The target is the NADH:ubiquinone oxidoreductase intermediate-associated protein 30 domain-containing protein from Shewanella.

Target sequence: MSHPGHWQIINDGVMGGRSQSQLSEVVGEGQPHKLRFSGKVSLENNGGFASVSRTLNQEEQHLVQQGSPNRINLSALGDGKRYQLRLKVLKQGQLVGYKANFATQTAKEQHWSFAPEDFIETFRGSDYPDRPHPDFTQLVAVGLLIGEGQAGEFELQLNHLGFQ

Starting minibinder sequence: MSLRERFSERRLREYLRSTVRMLEEPNGEEALQVIVAGNPEMKRQFADVLGISVEEFERLEFEELVRRLAEVAA

Modelled complex:
Amino acid sequence: MSHPGHWQIINDGVMGGRSQSQLSEVVGEGQPHKLRFSGKVSLENNGGFASVSRTLNQEEQHLVQQGSPNRINLSALGDGKRYQLRLKVLKQGQLVGYKANFATQTAKEQHWSFAPEDFIETFRGSDYPDRPHPDFTQLVAVGLLIGEGQAGEFELQLNHLGFQ
Amino acid sequence: MSLRERFSERRLREYLRSTVRMLEEPNGEEALQVIVAGNPEMKRQFADVLGISVEEFERLEFEELVRRLAEVAA
Repeated sequence: MSHPGHWQIINDGVMGGRSQSQLSEVVGEGQPHKLRFSGKVSLENNGGFASVSRTLNQEEQHLVQQGSPNRINLSALGDGKRYQLRLKVLKQGQLVGYKANFATQTAKEQHWSFAPEDFIETFRGSDYPDRPHPDFTQLVAVGLLIGEGQAGEFELQLNHLGFQ
Repeated sequence: MSLRERFSERRLREYLRSTVRMLEEPNGEEALQVIVAGNPEMKRQFADVLGISVEEFERLEFEELVRRLAEVAA
């Protein structure tokens, strides 16, 4: 799991919204570093979302290119809210966006294993479910988003994000 | 509510100038994707400000979209 400084936060504040979020490191003795995506979603000023994203580093890109994964595995301790796992994939020289939704249960660690078929291509707020699914060997970036009018405090602890 | 209903003409221009500055950053295109994904109404708001359809908003090249927003903000 990358340090919080390798993730970029993009919240609705860029458009005048009042949502706040942070990505912090949860460090346990003898345990891998875990990341906590937390904050408060506000619907004020046409806001209503918080997000983080990260570009894969060189080692990660080589791993997915050579390993030909067909799964993205995510483990998280959730809060009962719904989140989006977002991808950017290089396709014929262009970055193409994809999303998959996942619902969490309050105070429960859950595991998701996403296949390419679980993702829908999306562009500027429109979904294209009939277009081809992502090629994970060309993955460039991953991200998380909370929106859908889910106002209030949120917390998602990322325990694992990997490729299989 | 539309951006024009929320803001005076001066405040609308200030809002749009701030938006354009954000879109001109290296990650600006991803920021646009996240904004409209997080609040789908914002796609309609931007299209309205530009005087174009939602379909045309999707078809515009990113640089042209930013240029047109900057013209409205001027």

All structures here are computed models of the binder with its target, and all outcomes are predictions drawn from them, not measurements.

The first round tries V34R, and predicted binding is greatly reduced. In the starting design, V34 sits on the binder's second helix and rests against the target's I10 and F49. With arginine there, no reliable placement emerges, so there are no new contacts to compare. A long, charged side chain is probably hard to accommodate where a small hydrocarbon meets two nonpolar residues. The starting design remains the incumbent, the best design so far.

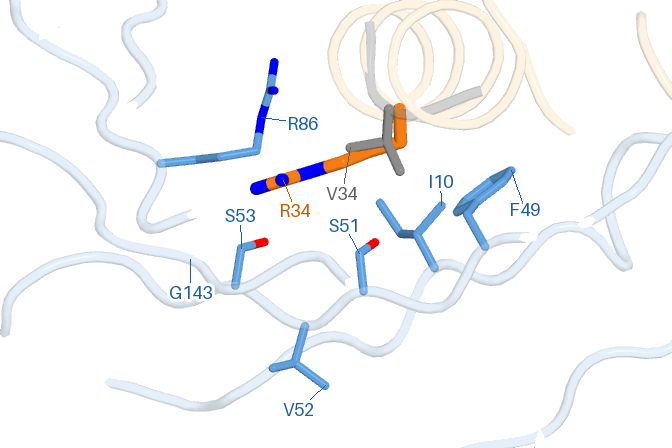
V34R is shown with the old side chain in gray, the new one in orange and target residues, including I10, F49, S51 and R86, in blue. These views use one predicted model apiece and draw its polar contacts as dashes; the text follows the consensus of the predictions, so the two can differ.

In round two, N39D scores below the incumbent. N39, in the loop after the binder's second helix, forms a hydrogen bond with the backbone of target N46, whereas aspartate keeps no consistent contact. The two side chains are alike in size, but only the amide can donate a hydrogen bond, which may be what this spot requires. Asparagine stays.

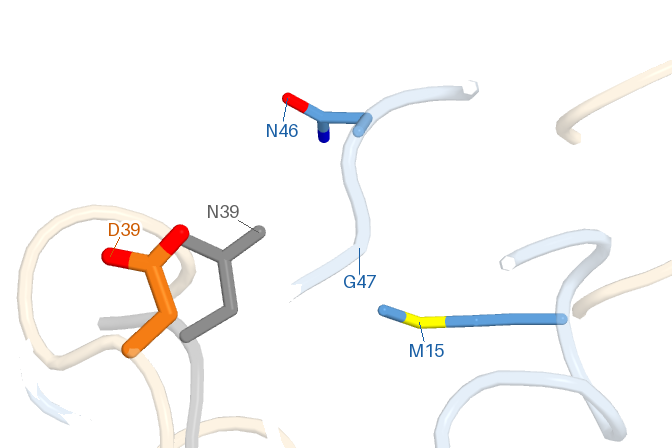
N39D is shown beside target M15, N46 and G47.

M1Q, in round three, leaves predicted binding essentially unchanged. Either residue at the binder's amino terminus only grazes target N46, so there seems little to gain or lose. The change is not kept.

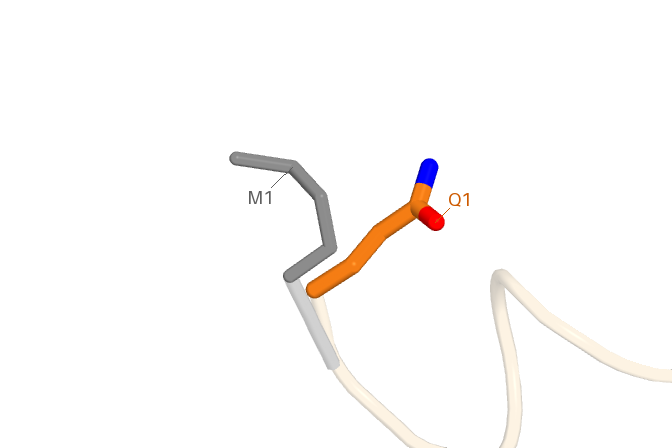
M1Q is shown with no target residue near enough to be drawn.

Round four tests V34D, which reduces predicted binding. Aspartate still touches target I10 and adds a hydrogen bond to target S51, but valine's contact with F49 is gone. Elsewhere, binder K43 comes against target R124, and binder Q45 bonds to target N46. These additions apparently cannot repay the cost of drawing a carboxylate out of water and onto a largely nonpolar patch, and valine is retained.

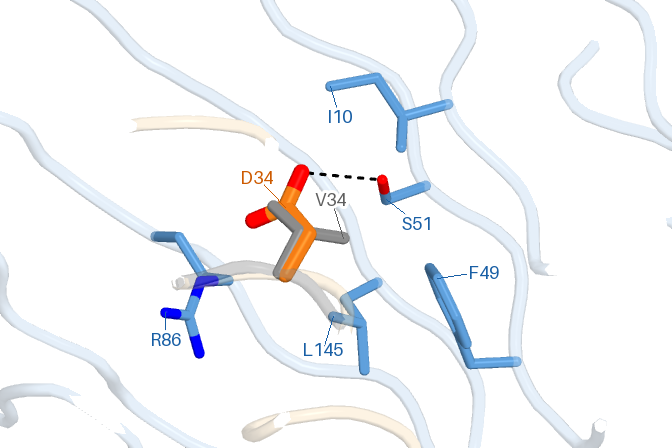
V34D is shown among target I10, F49, S51, R86 and L145.

With E58Q in round five, predicted binding is improved. E58, on the binder's fourth helix, forms hydrogen bonds with S126 and Y128 in a loop of the target. Glutamine preserves both, while also lying against target F123 and bonding to its backbone. The likely advantage is that an amide has the same reach as the acid but can donate as well as accept hydrogen bonds. E58Q is carried forward in the new incumbent.

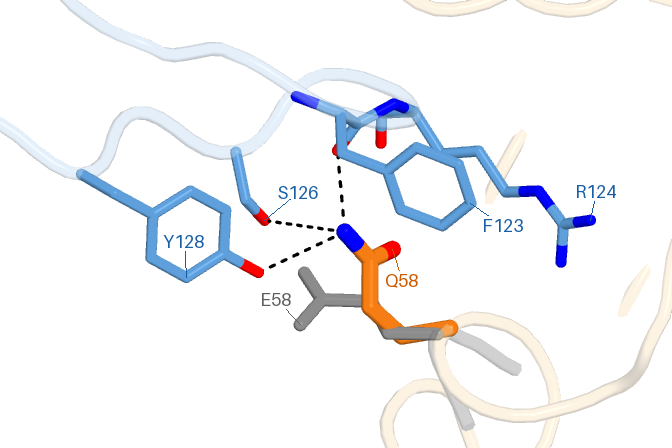
E58Q is shown with target F123, R124, S126 and Y128.

Round six introduces V34E, and the variant scores below the incumbent. In the incumbent's model, V34 lies against target I10 and L145. Glutamate keeps the I10 contact and forms a salt bridge with target R86, but gives up L145. As with aspartate, finding a polar partner seems insufficient to make up for a charge in place of nonpolar packing. The change is dropped.

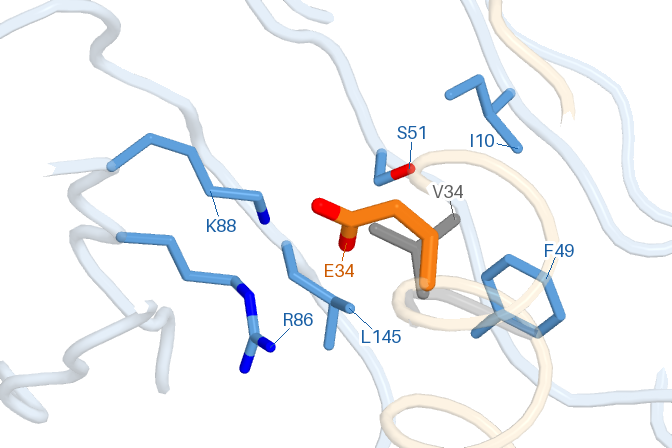
V34E is shown near target I10, F49, R86, K88 and L145.

A37E, the change in round seven, scores above the incumbent. Alanine at this position on the second helix scarcely reaches target R86 and L145. Glutamate extends to the target's strands, lying along Q84, K99 and L145, with a hydrogen bond to Q84 and a salt bridge to K99. Binder E30 also gains a salt bridge to target R86. The new carboxylate is close to the like charge of target D127, but the added contacts appear to outweigh any repulsion. Unlike glutamate at 34, this one finds a basic partner without sacrificing established packing. The incumbent now carries A37E+E58Q.

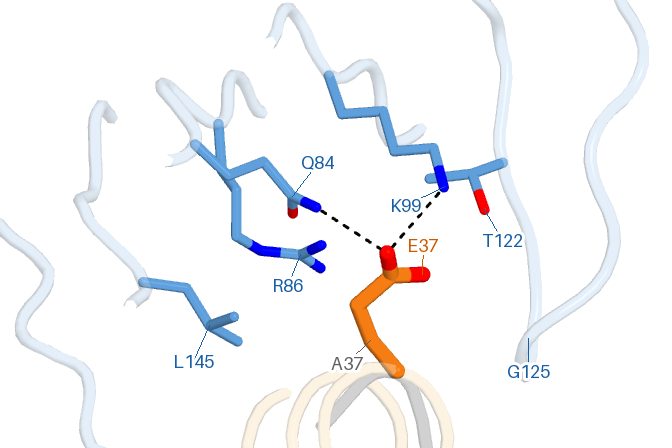
A37E is shown with target Q84, R86, K99, T122 and L145.

Round eight applies V34E to this new background, and predicted binding is sharply reduced. Glutamate again touches target I10 and pairs with target R86, while valine's contacts with target F49 and L145 disappear. Binder E30 loses its own bridge to R86, binder Q33 no longer rests on target R124, and binder R6 loses a bond to the backbone of target N45. Binder Q33 and E37 gain hydrogen bonds to target T122, and E37 leans on R86, without rescuing the design. Acids at 30, 34 and 37 would line one face of the helix, so mutual repulsion and competition for R86 may explain the larger penalty this time. V34 remains.

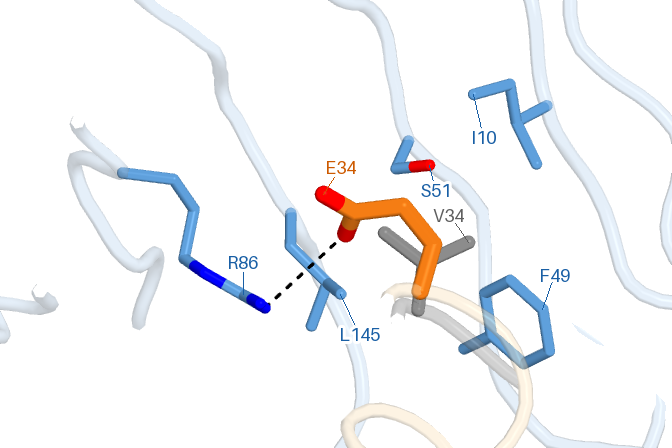
V34E is shown with target I10, F49, S51, R86 and L145.

In round nine, G38A reduces predicted binding. G38, at the end of the second helix, only brushes target G48 and F49. The added methyl group does meet F49, but binder V34 comes away from target I10, and binder E37 stops packing against target Q84 and L145. This suggests that even a small side chain acts as a wedge, holding the helix off the surface. Glycine is kept.

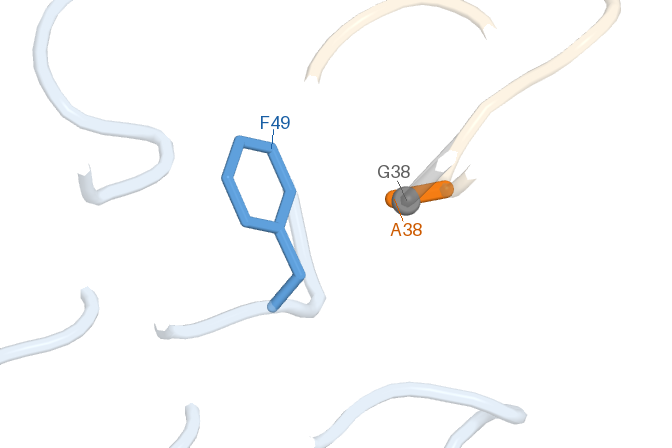
G38A is shown next to target F49.

I35F follows in round ten and scores below the incumbent. I35, on the second helix, lies against V14 and M15 in a helical stretch of the target. Phenylalanine touches target D12, M15 and F49 but leaves V14. Its surroundings shift too: binder T19 and L23 replace Y15 in packing against M15, binder E30 trades its bridge to target R86 for contact with target I10, and binder R6 loses its bond to target N45. The ring seems to force a rearrangement of a patch that isoleucine already fits, and it is not adopted.

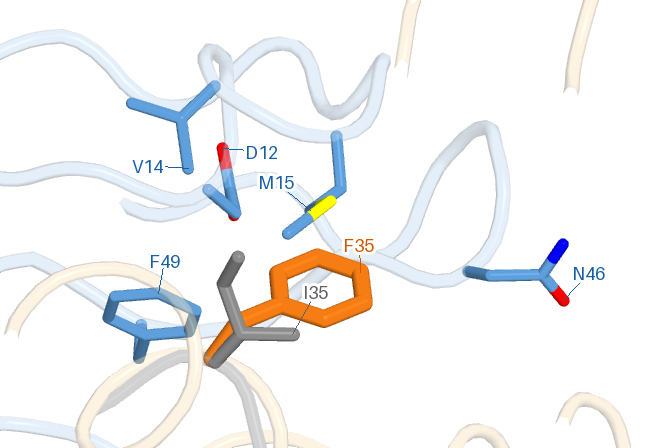
I35F is shown among target D12, V14, M15, N46 and F49.

Round eleven makes the change F62A, and predicted binding is reduced. Position 62, on the fifth helix, has only a glancing contact with target R124 before and after, and binder E29 even gains a salt bridge to that arginine. The contacts do not explain the result. The ring may support the binder's own fold, though that is conjecture. F62 stays.

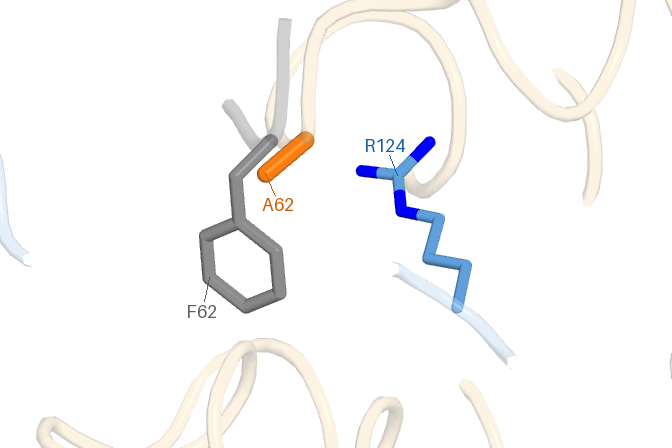
F62A is shown with target R124.

E37D, in round twelve, scores below the incumbent. The charge is the same, but the side chain is shorter by one methylene group. Its contacts with target Q84, K99 and L145 give way to packing and a salt bridge with target R86 and a bond to the backbone of target G125. Meanwhile binder E30 loses R86, binder V34 loses L145, and binder Q33 exchanges packing on target R124 for a bond to the backbone of target T122. Reach therefore appears to matter along with charge, and glutamate is retained.

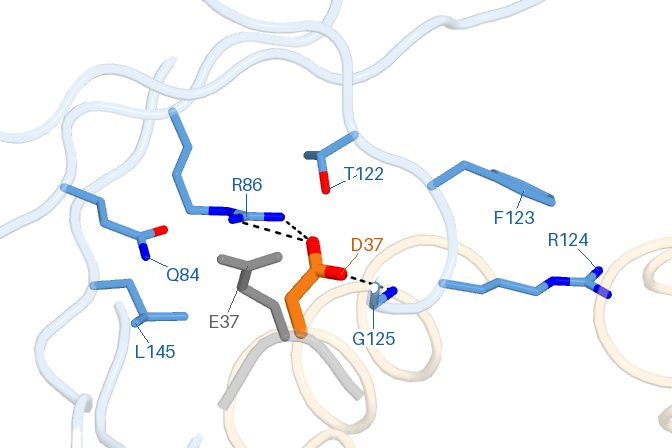
E37D is shown with target Q84, R86, T122, G125 and L145.

Round thirteen tries L65F, with predicted binding about unchanged. Leucine at this fifth-helix position hardly meets target R124, and phenylalanine makes no lasting contact with the target. The position seems peripheral to recognition, and the incumbent stands.

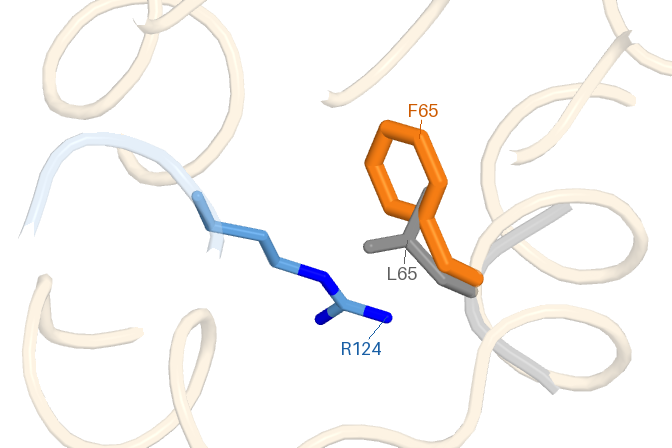
L65F is shown with target R124.

In round fourteen, V36L improves predicted binding. Both side chains lie against target R124 from the second helix. With leucine, binder E37 gains a hydrogen bond to target T122 and binder N39 meets target M15, while binder E30 and V34 lose their respective contacts with target R86 and L145. These exchanges point to no single cause, but the longer leucine may fit better against the hydrocarbon stem of the arginine. V36L joins the incumbent.

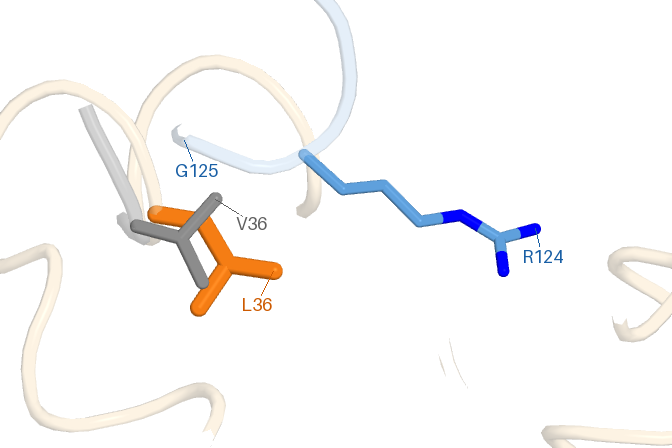
V36L is shown beside target R124 and G125.

R6Q, in round fifteen, scores about level with the incumbent. R6, in a loop near the binder's amino terminus, now only skims target N45 and N46. Glutamine forms a hydrogen bond with N46, and binder N27 gains one with target Q8, while binder N39 slips off target M15. Hydrogen bonds at the rim of an interface often just replace bonds to water, which may be why these bring no clear benefit. Arginine stays.

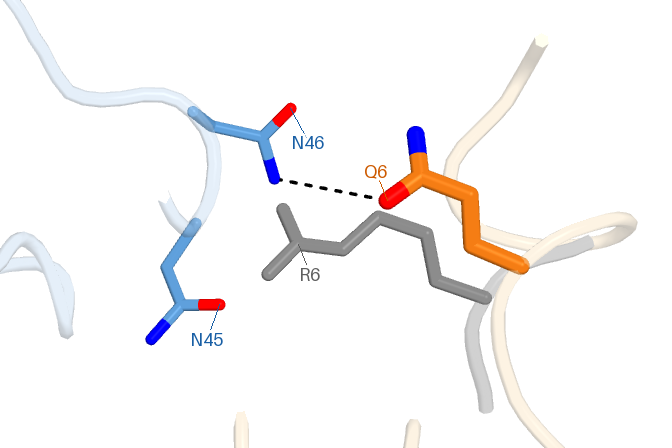
R6Q is shown near target N45 and N46.

Round sixteen tests L36Q, which scores far below the incumbent. Glutamine still lies against target R124, but the interface changes elsewhere. Binder Y15 loses its bond to the backbone of target M15 and bonds to target N46 instead, and binder A31 and I35 part from target I10 and V14, respectively. Binder K43 gains packing and a backbone bond with target G125. Since valine and leucine are both accommodated here, a nonpolar residue at 36 may help seat the whole second helix. The change is rejected.

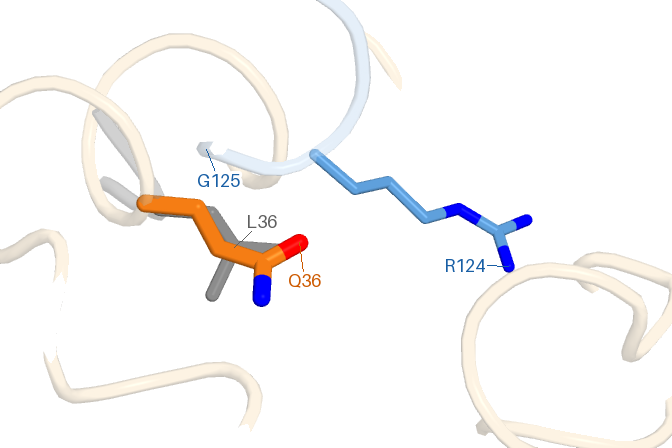
L36Q is shown beside target R124 and G125.

The best design overall is V36L+A37E+E58Q. It scores far above the starting design, and its interface is predicted with confidence.

Final sequence: MSLRERFSERRLREYLRSTVRMLEEPNGEEALQVILEGNPEMKRQFADVLGISVEEFQRLEFEELVRRLAEVAA

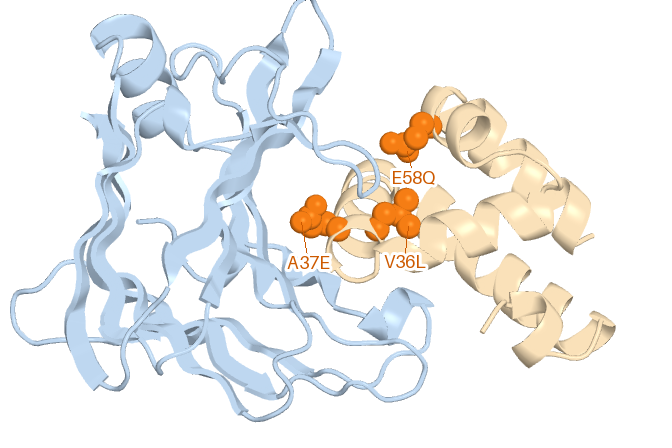
The whole final complex is shown with the target in pale blue, the binder in pale orange and the side chains of V36L+A37E+E58Q as orange spheres.

The predictions favor a binder whose second helix lays compact, nonpolar side chains on the target's I10, V14, M15 and F49. Binder A31, V34 and I35 do this, supported by Y15, M22 and M42. Valine is preferred at 34 over every charged residue tried, isoleucine at 35 over phenylalanine, and glycine at 38 over alanine. Beside this patch, the models favor glutamate at binder position 37, long enough to reach target Q84 and K99, while binder E30 pairs with target K88.

The other anchor is the target loop from F123 to Y128, where R124 is held by binder Q33, L36, K43, F57 and L60. Here the predictions favor leucine at 36 and glutamine at 58. An amide is likewise preferred to an acid at binder position 39, which, like 58, bonds to the target's backbone. They argue against charge at 34, added bulk at 35 or 38, a polar residue at 36, a shorter acid at 37 and removal of the ring at 62. In these models, a new salt bridge or hydrogen bond tends to help when it adds to the existing packing, and to disappoint when it takes that packing's place.